The target is a DUF4241 domain-containing protein from Streptomyces.

Target sequence: MAPRARGGIRTREYGMVWAGHPRLTAGPRMTAYLHSVFVPGTRLGPVYDLSGDVTVTELIHAATIRVPSGRLGVGTPWPDESFAAGPAEERPDGEWWELAERIPPGAYRVETAWTSAPFEYLGETLDLRDCSGTRLIVRDEPVVGWEMALGVGERVEDVPQGLEPGVYLEAGPGCFADAAHRRTLTRLFRKAREETAARPGESVERSTEALPDGNELVRDDTAGADLMTVAVGDGTMVSWLGRTAGGELAAVVVAPDVPMLSERARIAPTD

Starting binder, a nanobody, with residues numbered sequentially along the chain shown: QVQLVESGGGLVQPGRSLRLSCAASGYLSNYRVLAWYRQAPGKQRELVASIVGIDITIYADSVKGRFTISRDNGKNTVYLQMNSLKPEDTAVYYCNVEELDYWGQGTQVTVSS

Co-folded model of the target and the binder:
């Protein structure tokens, strides 16, 4: 194996591995977190102001989603609050961001990781279950490093210093979707909720499907394209690209920011 | 920013049931603690029931066994099922998202013979 190869092809024997852009590459702490969060039994250590360890208890195969365009969208199908009062057809199609890196057209396994942690509420210690990460699996190969994804048309120099690339979410779920079909998928998601809200307490057929992890799946069977909700909090939803030793994309991960975990803990103890 | 709207209150006789609903402009499943509080005239607002995380429920002693809090994420709604109502349950009932200290305007429940 010749060390003359480009792009980090040769690995440990020559010290050459995939190397991401310095501003986007996960540091050691984030790398350890992104590996650990998907391993049941792992203790993630105390989160700010929590009284105990956060432990990964489950890894769930939530769905296999179809991305026939090879264009992965990340966003929220939930309406902006400023438009919530208007008819559905007049509201924006959500907040959408498309990953600059394409994936092969196809269907992709999505897994969610869940944690257990102590949560103080009204003088009681509760066992709070929360989603610690969602991953879309592109290749069944080892990940040797992580970098933050950029959106279509973005360059690293377009991201202000001290900020992270991604979609900002407020009061809505995140989602993965085929970006080429985002308008139809978003409309199907919202229509199901609006029809349900108009008939409270009635059993109505929904256009969304409940998943084993509690997320929802929207299928556009005409296009063969899917949208899956992603359990994240408010804030910038960073997408992480997991790279093989050869630099190929193995996984796309959305995980809570470490400050988000602290923010959750802070809110609960101070009430 | 997030608006909460309670509904389902009314005047009922003792022993009857009501179901309160709380609809929100934001996605309720993002929030860890959702609660119902009530305030009778001349009294302080008191916790009635909470739902924490996915399905942990907590009730005030005065309503335990009679009231049930639940959430339906598909409908983006929190419910309070109130059975075997008593005159002491007369109050304005408020929905609350505890992390954000957001409150609705309330819905009146009156239990009177």
């Amino acid at each position: 194996m010749a060390p003359r190869a480009r792009g980090g092809i040769r690995t440990r024997e020559y010290g050459m591995v995939w190397a991401g852009h310095p501003r986007l590459t996960a540091g050691p702490r984030m790398t350890a977190y992104l590996h650990s969060v998907f391993v049941p039994g792992t203790r993630l250590g105390p989160v700010y102001d929590l009284s105990g360890d956060v432990t990964v208890t489950e890894l769930i195969h939530a769905a296999t989603i179809r991305v026939p365009s090879g264009r992965l969208g990340v966003g929220t199908p939930w309406p902006d609050e400023s438009f919530a009062a208007g008819p559905a057809e007049e509201r924006p199609d959500g907040e959408w961001w498309e990953l600059a890196e394409r994936i092969p057209p196809g269907a992709y396994r999505v897994e969610t990781a869940w944690t257990s942690a102590p949560f103080e509420y009204l003088g009681e210690t509760l066992d709070l279950r929360d989603c610690s990460g969602t991953r879309l699996i592109v290749r069944d190969e080892p990940v040797v490093g992580w970098e933050m994804a950029l959106g279509v048309g973005e360059r690293v120099e377009d991201v202000p210093q001290g900020l992270e690339p991604g979609v900002y979410l407020e009061a809505g779920p995140g989602c993965f979707a085929d970006a080429a079909h985002r308008r139809t998928l978003t409309r199907l998601f919202r229509k199901a909720r609006e029809e349900t809200a108009a008939r409270p307490g009635e059993s109505v057929e929904r256009s969304t499907e409940a998943l084993p992890d509690g997320n929802e799946l929207v299928r556009d069977d005409t296009a063969g394209a899917d949208l899956m909700t992603v359990a994240v909090g408010d804030g910038t939803m960073v997408s992480w690209l997991g790279r093989t030793a050869g630099g190929e994309l193995a996984a796309v991960v959305v995980a809570p920011d470490v400050p988000m975990l602290s923010e959750r803990a802070r809110i609960a103890p101070t009430d | 920013q997030v608006q909460l709207v309670e509904s389902g209150g009314g005047l009922v006789q003792p022993g009857r049931s009501l179901r309160l609903s709380c609809a929100a402009s934001g996605y309720l499943s993002n929030y860890r603690v959702l609660a119902w509080y009530r305030q009778a005239p001349g009294k302080q607002r008191e916790l009635v029931a909470s739902i924490v995380g996915i399905d942990i429920t907590i009730y005030a002693d005065s309503v335990k066994g009679r009231f049930t809090i639940s959430r339906d994420n598909g409908k983006n709604t929190v419910y309070l099922q109130m059975n075997s109502l008593k005159p002491e349950d007369t109050a304005v009932y408020y929905c609350n998202v505890e992390e954000l200290d957001y409150w609705g305007q309330g819905t009146q429940v009156t239990v009177s013979s």

All the structures here are computed, and every effect on binding described below likewise comes from a structure prediction model, not from a laboratory measurement.

The first candidate carried the substitution I54P in CDR2. In the starting design, I54 packed against the target's R129. Predicted binding was essentially unchanged, so the starting design stayed the current lead. P54 rested on R129 as well. Both side chains are apolar and of moderate size, which probably explains why the exchange made so little difference.

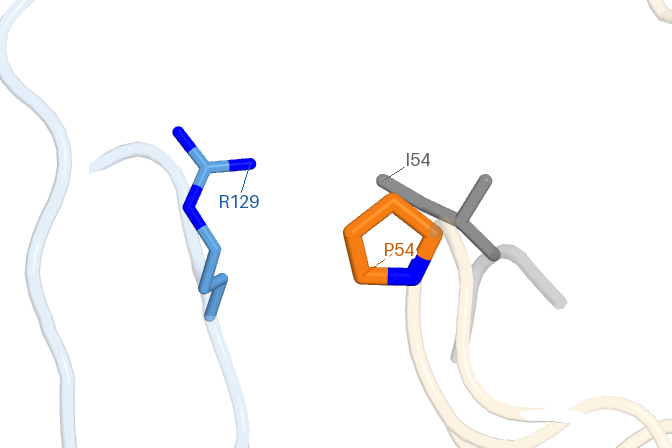
Close-up of I54P, with the old side chain in gray, the new one in orange and the target's R129 in blue. Here and below, any dashes link polar atoms that lie close in one sampled model; the text follows the consensus of the predictions, so the two can differ.

The next candidate combined R32P in CDR1 with I58Q in CDR2. R32 lay against the target's L128 and formed a salt bridge with D130, while I58 packed on Y121. The pair was computed to be highly unfavorable, and the current lead was kept. The model could not place this variant reliably, so its new contacts cannot be read. Proline has no charge to offer D130, and glutamine is more polar than the isoleucine that sat on Y121. Either change could have hurt, and this candidate cannot separate them.

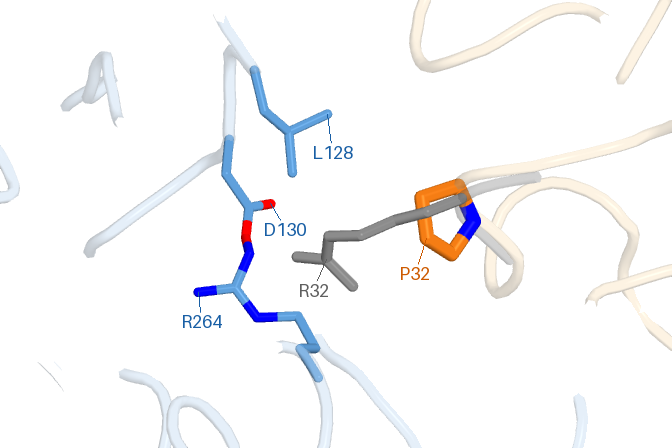
Close-up of R32P, the variant laid onto the earlier design's pose, with the target's L128, D130 and R264.

V52M came next, also in CDR2. V52 sat in an apolar patch of the target, touching F119, Y121 and L126. The substitution was predicted to be very harmful, and the current lead did not change. No trustworthy placement of M52 emerged. Methionine is apolar too, so lost greasiness is an unlikely cause; its greater length may simply have suited the patch poorly.

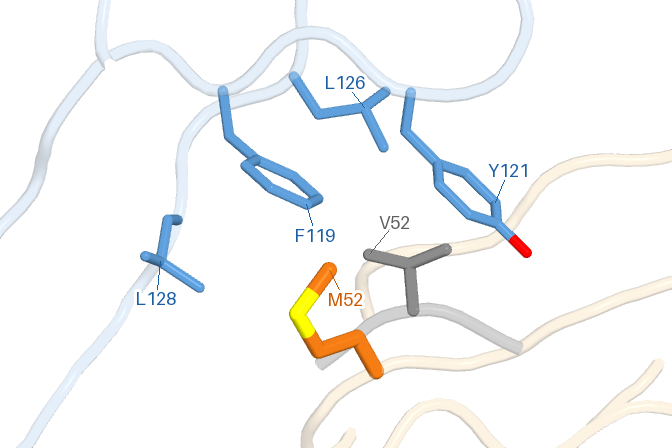
Close-up of V52M, with the target's F119, Y121, L126 and L128.

The following candidate tested R32G alone, at the CDR1 position that packed on the target's L128 and paired with D130. Predicted binding was sharply reduced, and the current lead stood. The modelled pose was too uncertain to give new contacts. Glycine has neither a charge for D130 nor a side chain to cover L128, and that double loss is a plausible reason.

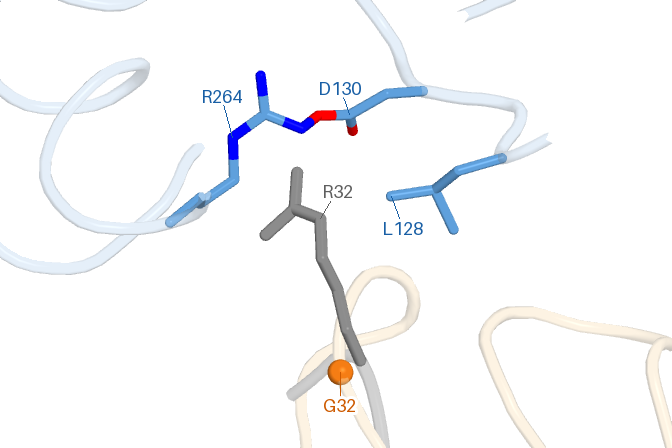
Close-up of R32G, the variant laid onto the earlier design's pose, with the target's L128, D130 and R264.

Another candidate placed serine at the same position, R32S, again replacing the arginine that met L128 and D130. The substitution was predicted to diminish binding, plainly though less severely than R32G, and was not carried forward. The position of S32 could not be settled with confidence. Serine is polar but small and uncharged, so it cannot form arginine's salt bridge with D130.

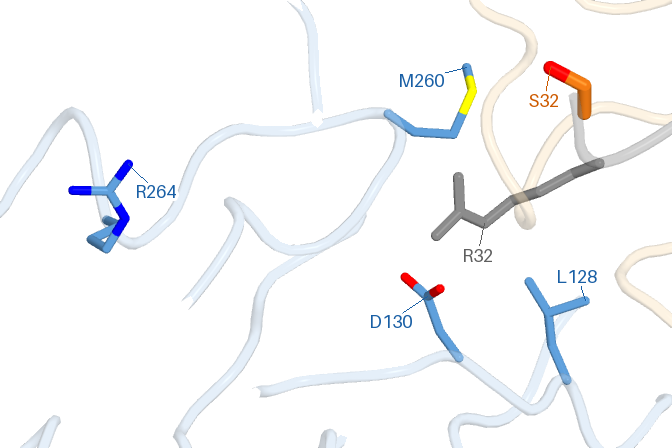
Close-up of R32S, with the target's L128, D130, M260 and R264.

Attention now moves to CDR3, where the candidate carried E98P. In the current lead, still the starting design, E98 hydrogen-bonded to the target's Y121 and packed on it. The substitution was computed to be unfavorable, and the lead was retained. P98 made only glancing contact with Y121, and the whole pose shifted: R32 now packed on F119, while K75 no longer packed on T196. Proline's side chain has neither a charge nor a hydrogen-bonding group, which may account for part of the loss.

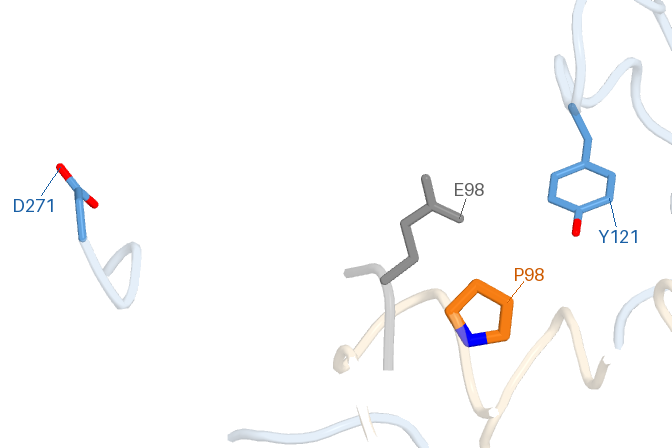
Close-up of E98P, with the target's Y121 and D271.

G53V, in CDR2, was the next substitution. G53 had only a slight contact with the target's L128. Predicted binding fell sharply, and the current lead remained in place. No dependable pose was available for V53. Since glycine contributed so little contact of its own, the likelier problem is the added bulk of valine at a place with little room.

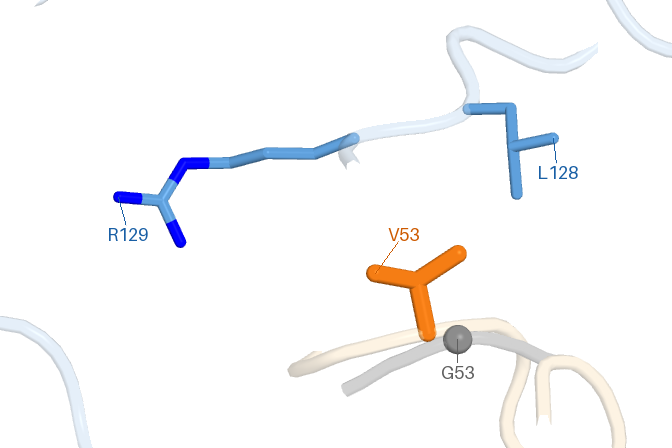
Close-up of G53V, with the target's L128 and R129.

Three positions along the same loop, the next candidate carried I56G. I56 packed on the target's L126. The substitution was predicted to be harmful, and the lead was unchanged. The model gave no firm position for G56. The simplest inference is that glycine, lacking a side chain, gave up the apolar contact with L126.

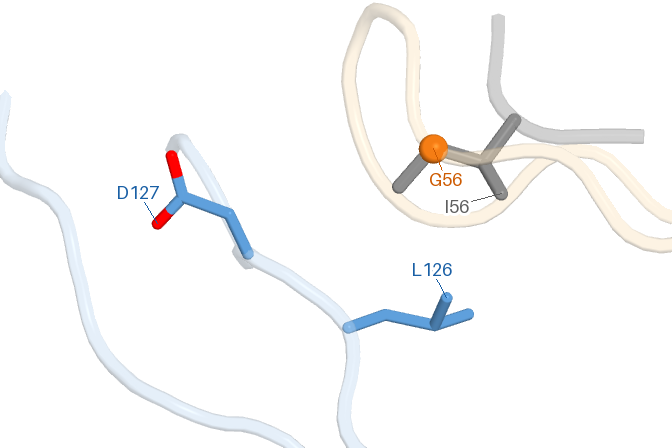
Close-up of I56G, with the target's L126 and D127.

The next candidate paired I54W with T57I, both in CDR2. I54 packed on the target's R129, whereas T57 had no steady contact with the target. Together they were predicted to boost binding, and the candidate became the current lead, with both substitutions carried forward. W54 reached W114 and G214 as well as R129, and K75 gained packing on V204 and a hydrogen bond to its backbone. E98 lost its hydrogen bond to Y121. I57 still had no steady contact. Tryptophan's large aromatic surface may have helped, but the pair was tested together, so the credit cannot be assigned.

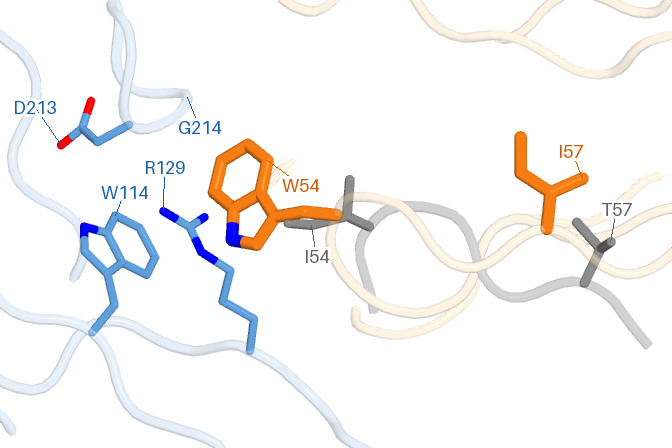
Close-up of I54W and T57I, with the target's W114, R129, D213 and G214.

On this new lead, the next candidate carried E98D. By now E98 had no steady contact with the target. Predicted binding was improved, and D98 was carried forward in the new current lead. D98 made no steady contact either, but its neighbor E99 now packed on the target's Y121. Aspartate keeps the negative charge on a shorter side chain, which may have let the loop settle differently; the contacts do not settle the matter.

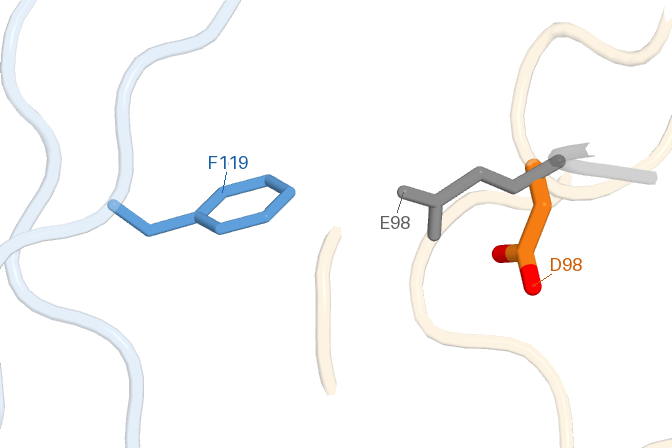
Close-up of E98D, with the target's F119.

W54P followed, returning to CDR2. In the current lead, W54 packed on the target's W114 and G214. The substitution was computed to be favorable, and P54 was carried forward alongside I57 and D98. P54 packed on R129 instead. In CDR1, Y27 gained a backbone-to-backbone hydrogen bond with A171 and packing on E216, and N30 gained a hydrogen bond to the backbone of G172. Proline's smaller side chain may have been easier to accommodate alongside these contacts. On the starting design, proline had matched isoleucine here, so its value seems to depend on the surrounding sequence.

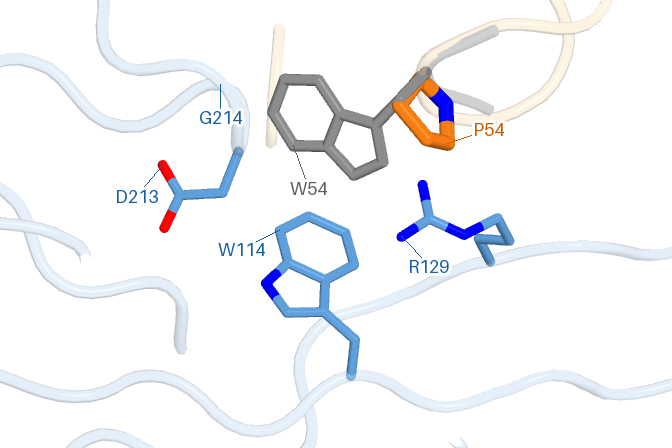
Close-up of W54P, with the target's W114, R129, D213 and G214.

The next candidate carried D101E in CDR3, where D101 had no steady contact with the target. The substitution was predicted to be harmless but no gain, and the current lead stayed as it was. E101 had no steady contact either. Charge was preserved at a position away from the target, which fits the flat result.

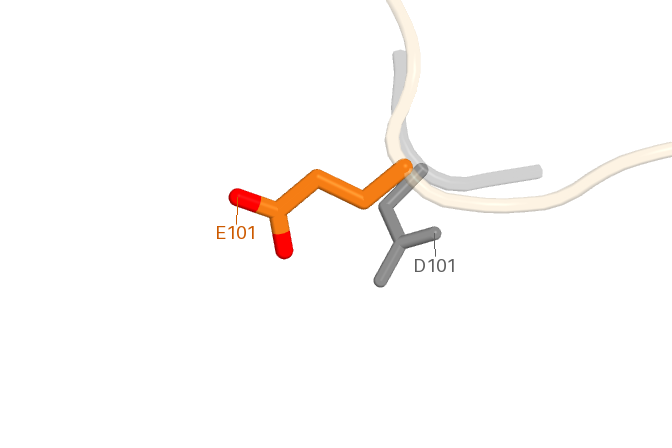
Close-up of D101E, where no target residue is close enough to be drawn.

P54I was tested next, replacing the proline that packed on the target's R129. Predicted binding was reduced, and P54 was kept. I54 packed on W114 rather than R129, and Y27 lost its backbone-to-backbone hydrogen bond with A171 along with its packing on G172 and E216. Isoleucine is just as apolar, so polarity is not the issue; the lost Y27 contacts are the more likely reason.

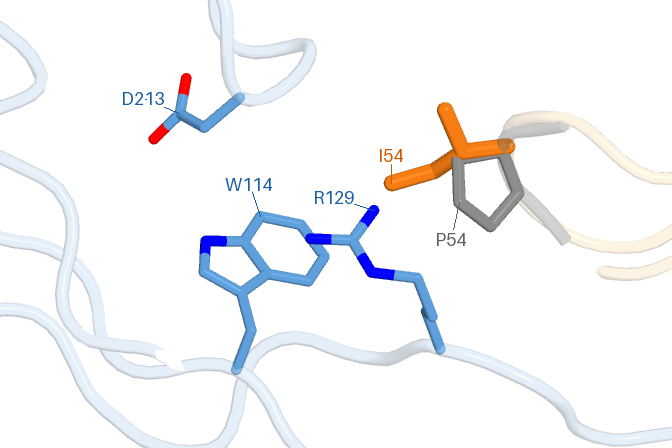
Close-up of P54I, with the target's W114, R129 and D213.

The following candidate joined V33A in CDR1 to G53A in CDR2. V33 packed on the target's F119 and Y121, while G53 only brushed L128. The combination was predicted to be very harmful, and the current lead held. A33 kept its packing on Y121 but not on F119, and A53 had only faint contacts with D127, L128 and R129. Elsewhere, D55 lost its salt bridge with R129, and N73 lost a hydrogen bond to the backbone of G214 and its packing on E216. A smaller apolar side chain at 33 and extra bulk at 53 are both plausible causes, and they were not tested apart.

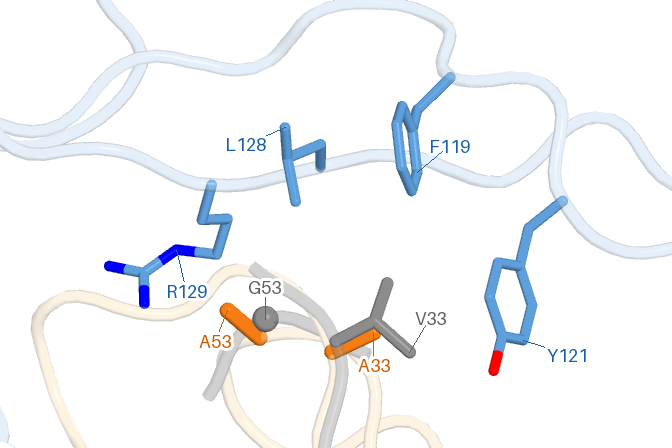
Close-up of V33A and G53A, with the target's F119, Y121, L128 and R129.

In CDR3, another candidate combined D98W with E99D. D98 had no steady contact with the target, and E99 packed on Y121. The pair was computed to be strongly unfavorable, and neither substitution was kept. W98 did pack on F119 and Y121, but D99 made no steady contact, R32 no longer packed on L128, and the backbone of G74 lost its hydrogen bond to E216. New aromatic contact evidently did not make up for the other changes, though the pair cannot be untangled.

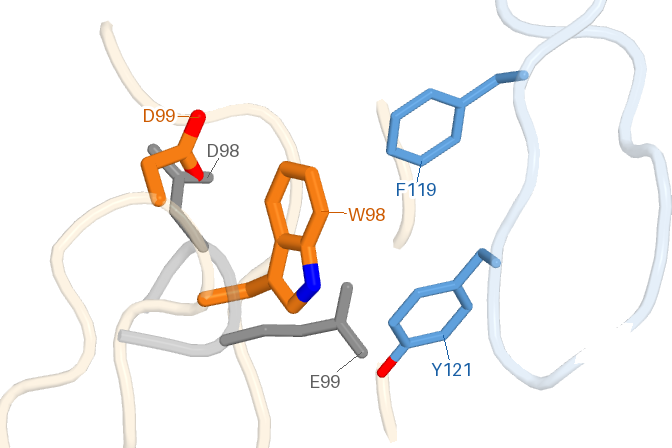
Close-up of D98W and E99D, with the target's F119 and Y121.

The next candidate carried D55W in CDR2. D55 formed a salt bridge with the target's R129. Predicted binding dropped severely, and D55 was retained. W55 still packed on R129, but tryptophan is neutral and cannot replace the lost charge pairing, the probable reason for the drop.

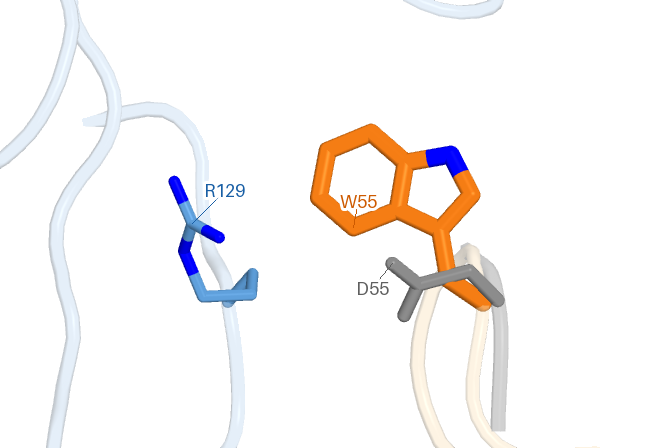
Close-up of D55W, with the target's R129.

G26F, in CDR1, was then tried on the same lead. G26 made slight contact with the target's W78 and A171. The substitution was predicted to diminish binding, and G26 was kept. F26 merely grazed W78. V5 gained packing on P200, but Y27 lost its packing on G172 and E216, and the backbone of G74 lost its hydrogen bond to E216. The large aromatic ring probably disturbed its surroundings without earning a solid contact of its own.

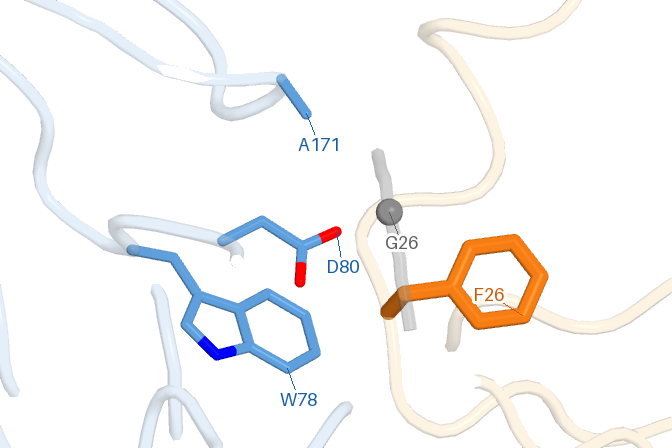
Close-up of G26F, with the target's W78, D80 and A171.

That was the last candidate. The best design overall is therefore the one reached with W54P. It differs from the starting binder by I54P, T57I and E98D, and its predicted binding is far better than the starting design's.

Final binder sequence: QVQLVESGGGLVQPGRSLRLSCAASGYLSNYRVLAWYRQAPGKQRELVASIVGPDIIIYADSVKGRFTISRDNGKNTVYLQMNSLKPEDTAVYYCNVDELDYWGQGTQVTVSS

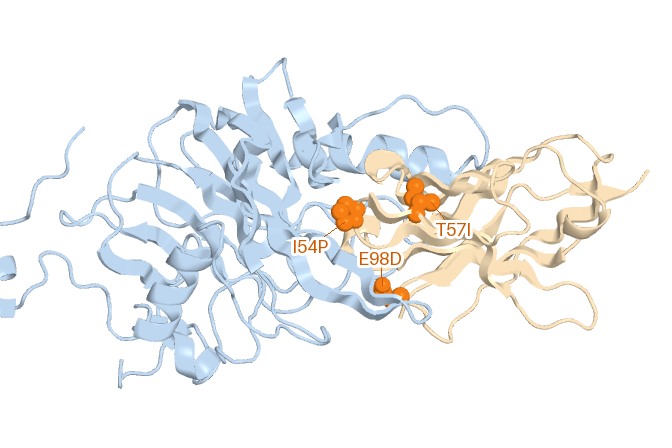
The whole final complex, with the target in pale blue, the binder in pale orange and the side chains that differ from the start as orange spheres.

What does this target want from a binder? The predictions favor a compact apolar core from CDR1 and CDR2, set against the target's F119, Y121, L122 and L126. V33, V52, I56 and I58 supply it. Methionine at 52 and glycine at 56 were each predicted to hurt; the evidence at 33 and 58 is weaker, because those positions changed only in pairs.

Around that core, charge matters. Position 32 favors arginine, since glycine and serine each fared worse, as did proline when paired with I58Q. Position 55 favors aspartate, facing R129. At 54, proline was preferred to both tryptophan and isoleucine in the later designs, although it only equaled isoleucine in the starting one.

Y27 and N30 join the binder to the stretch from A171 to P173, and Y27 also reaches W78 and E216. The framework residues N73, G74 and K75 add hydrogen bonds at the edge. None of these was substituted directly, but contacts from Y27, N73 or G74 were missing in several weaker candidates, so they are worth preserving.

In CDR3, a short acidic residue at 98 is favored, and E99 is best left alone, with the caution that its only test was in a pair. Avoid side-chain bulk at G26 and G53, though the alanine result at 53 came together with V33A. Finally, do not judge a substitution by its new contacts alone: tryptophan at 98 and at 55 both touched the target, and both candidates were predicted to bind far less well.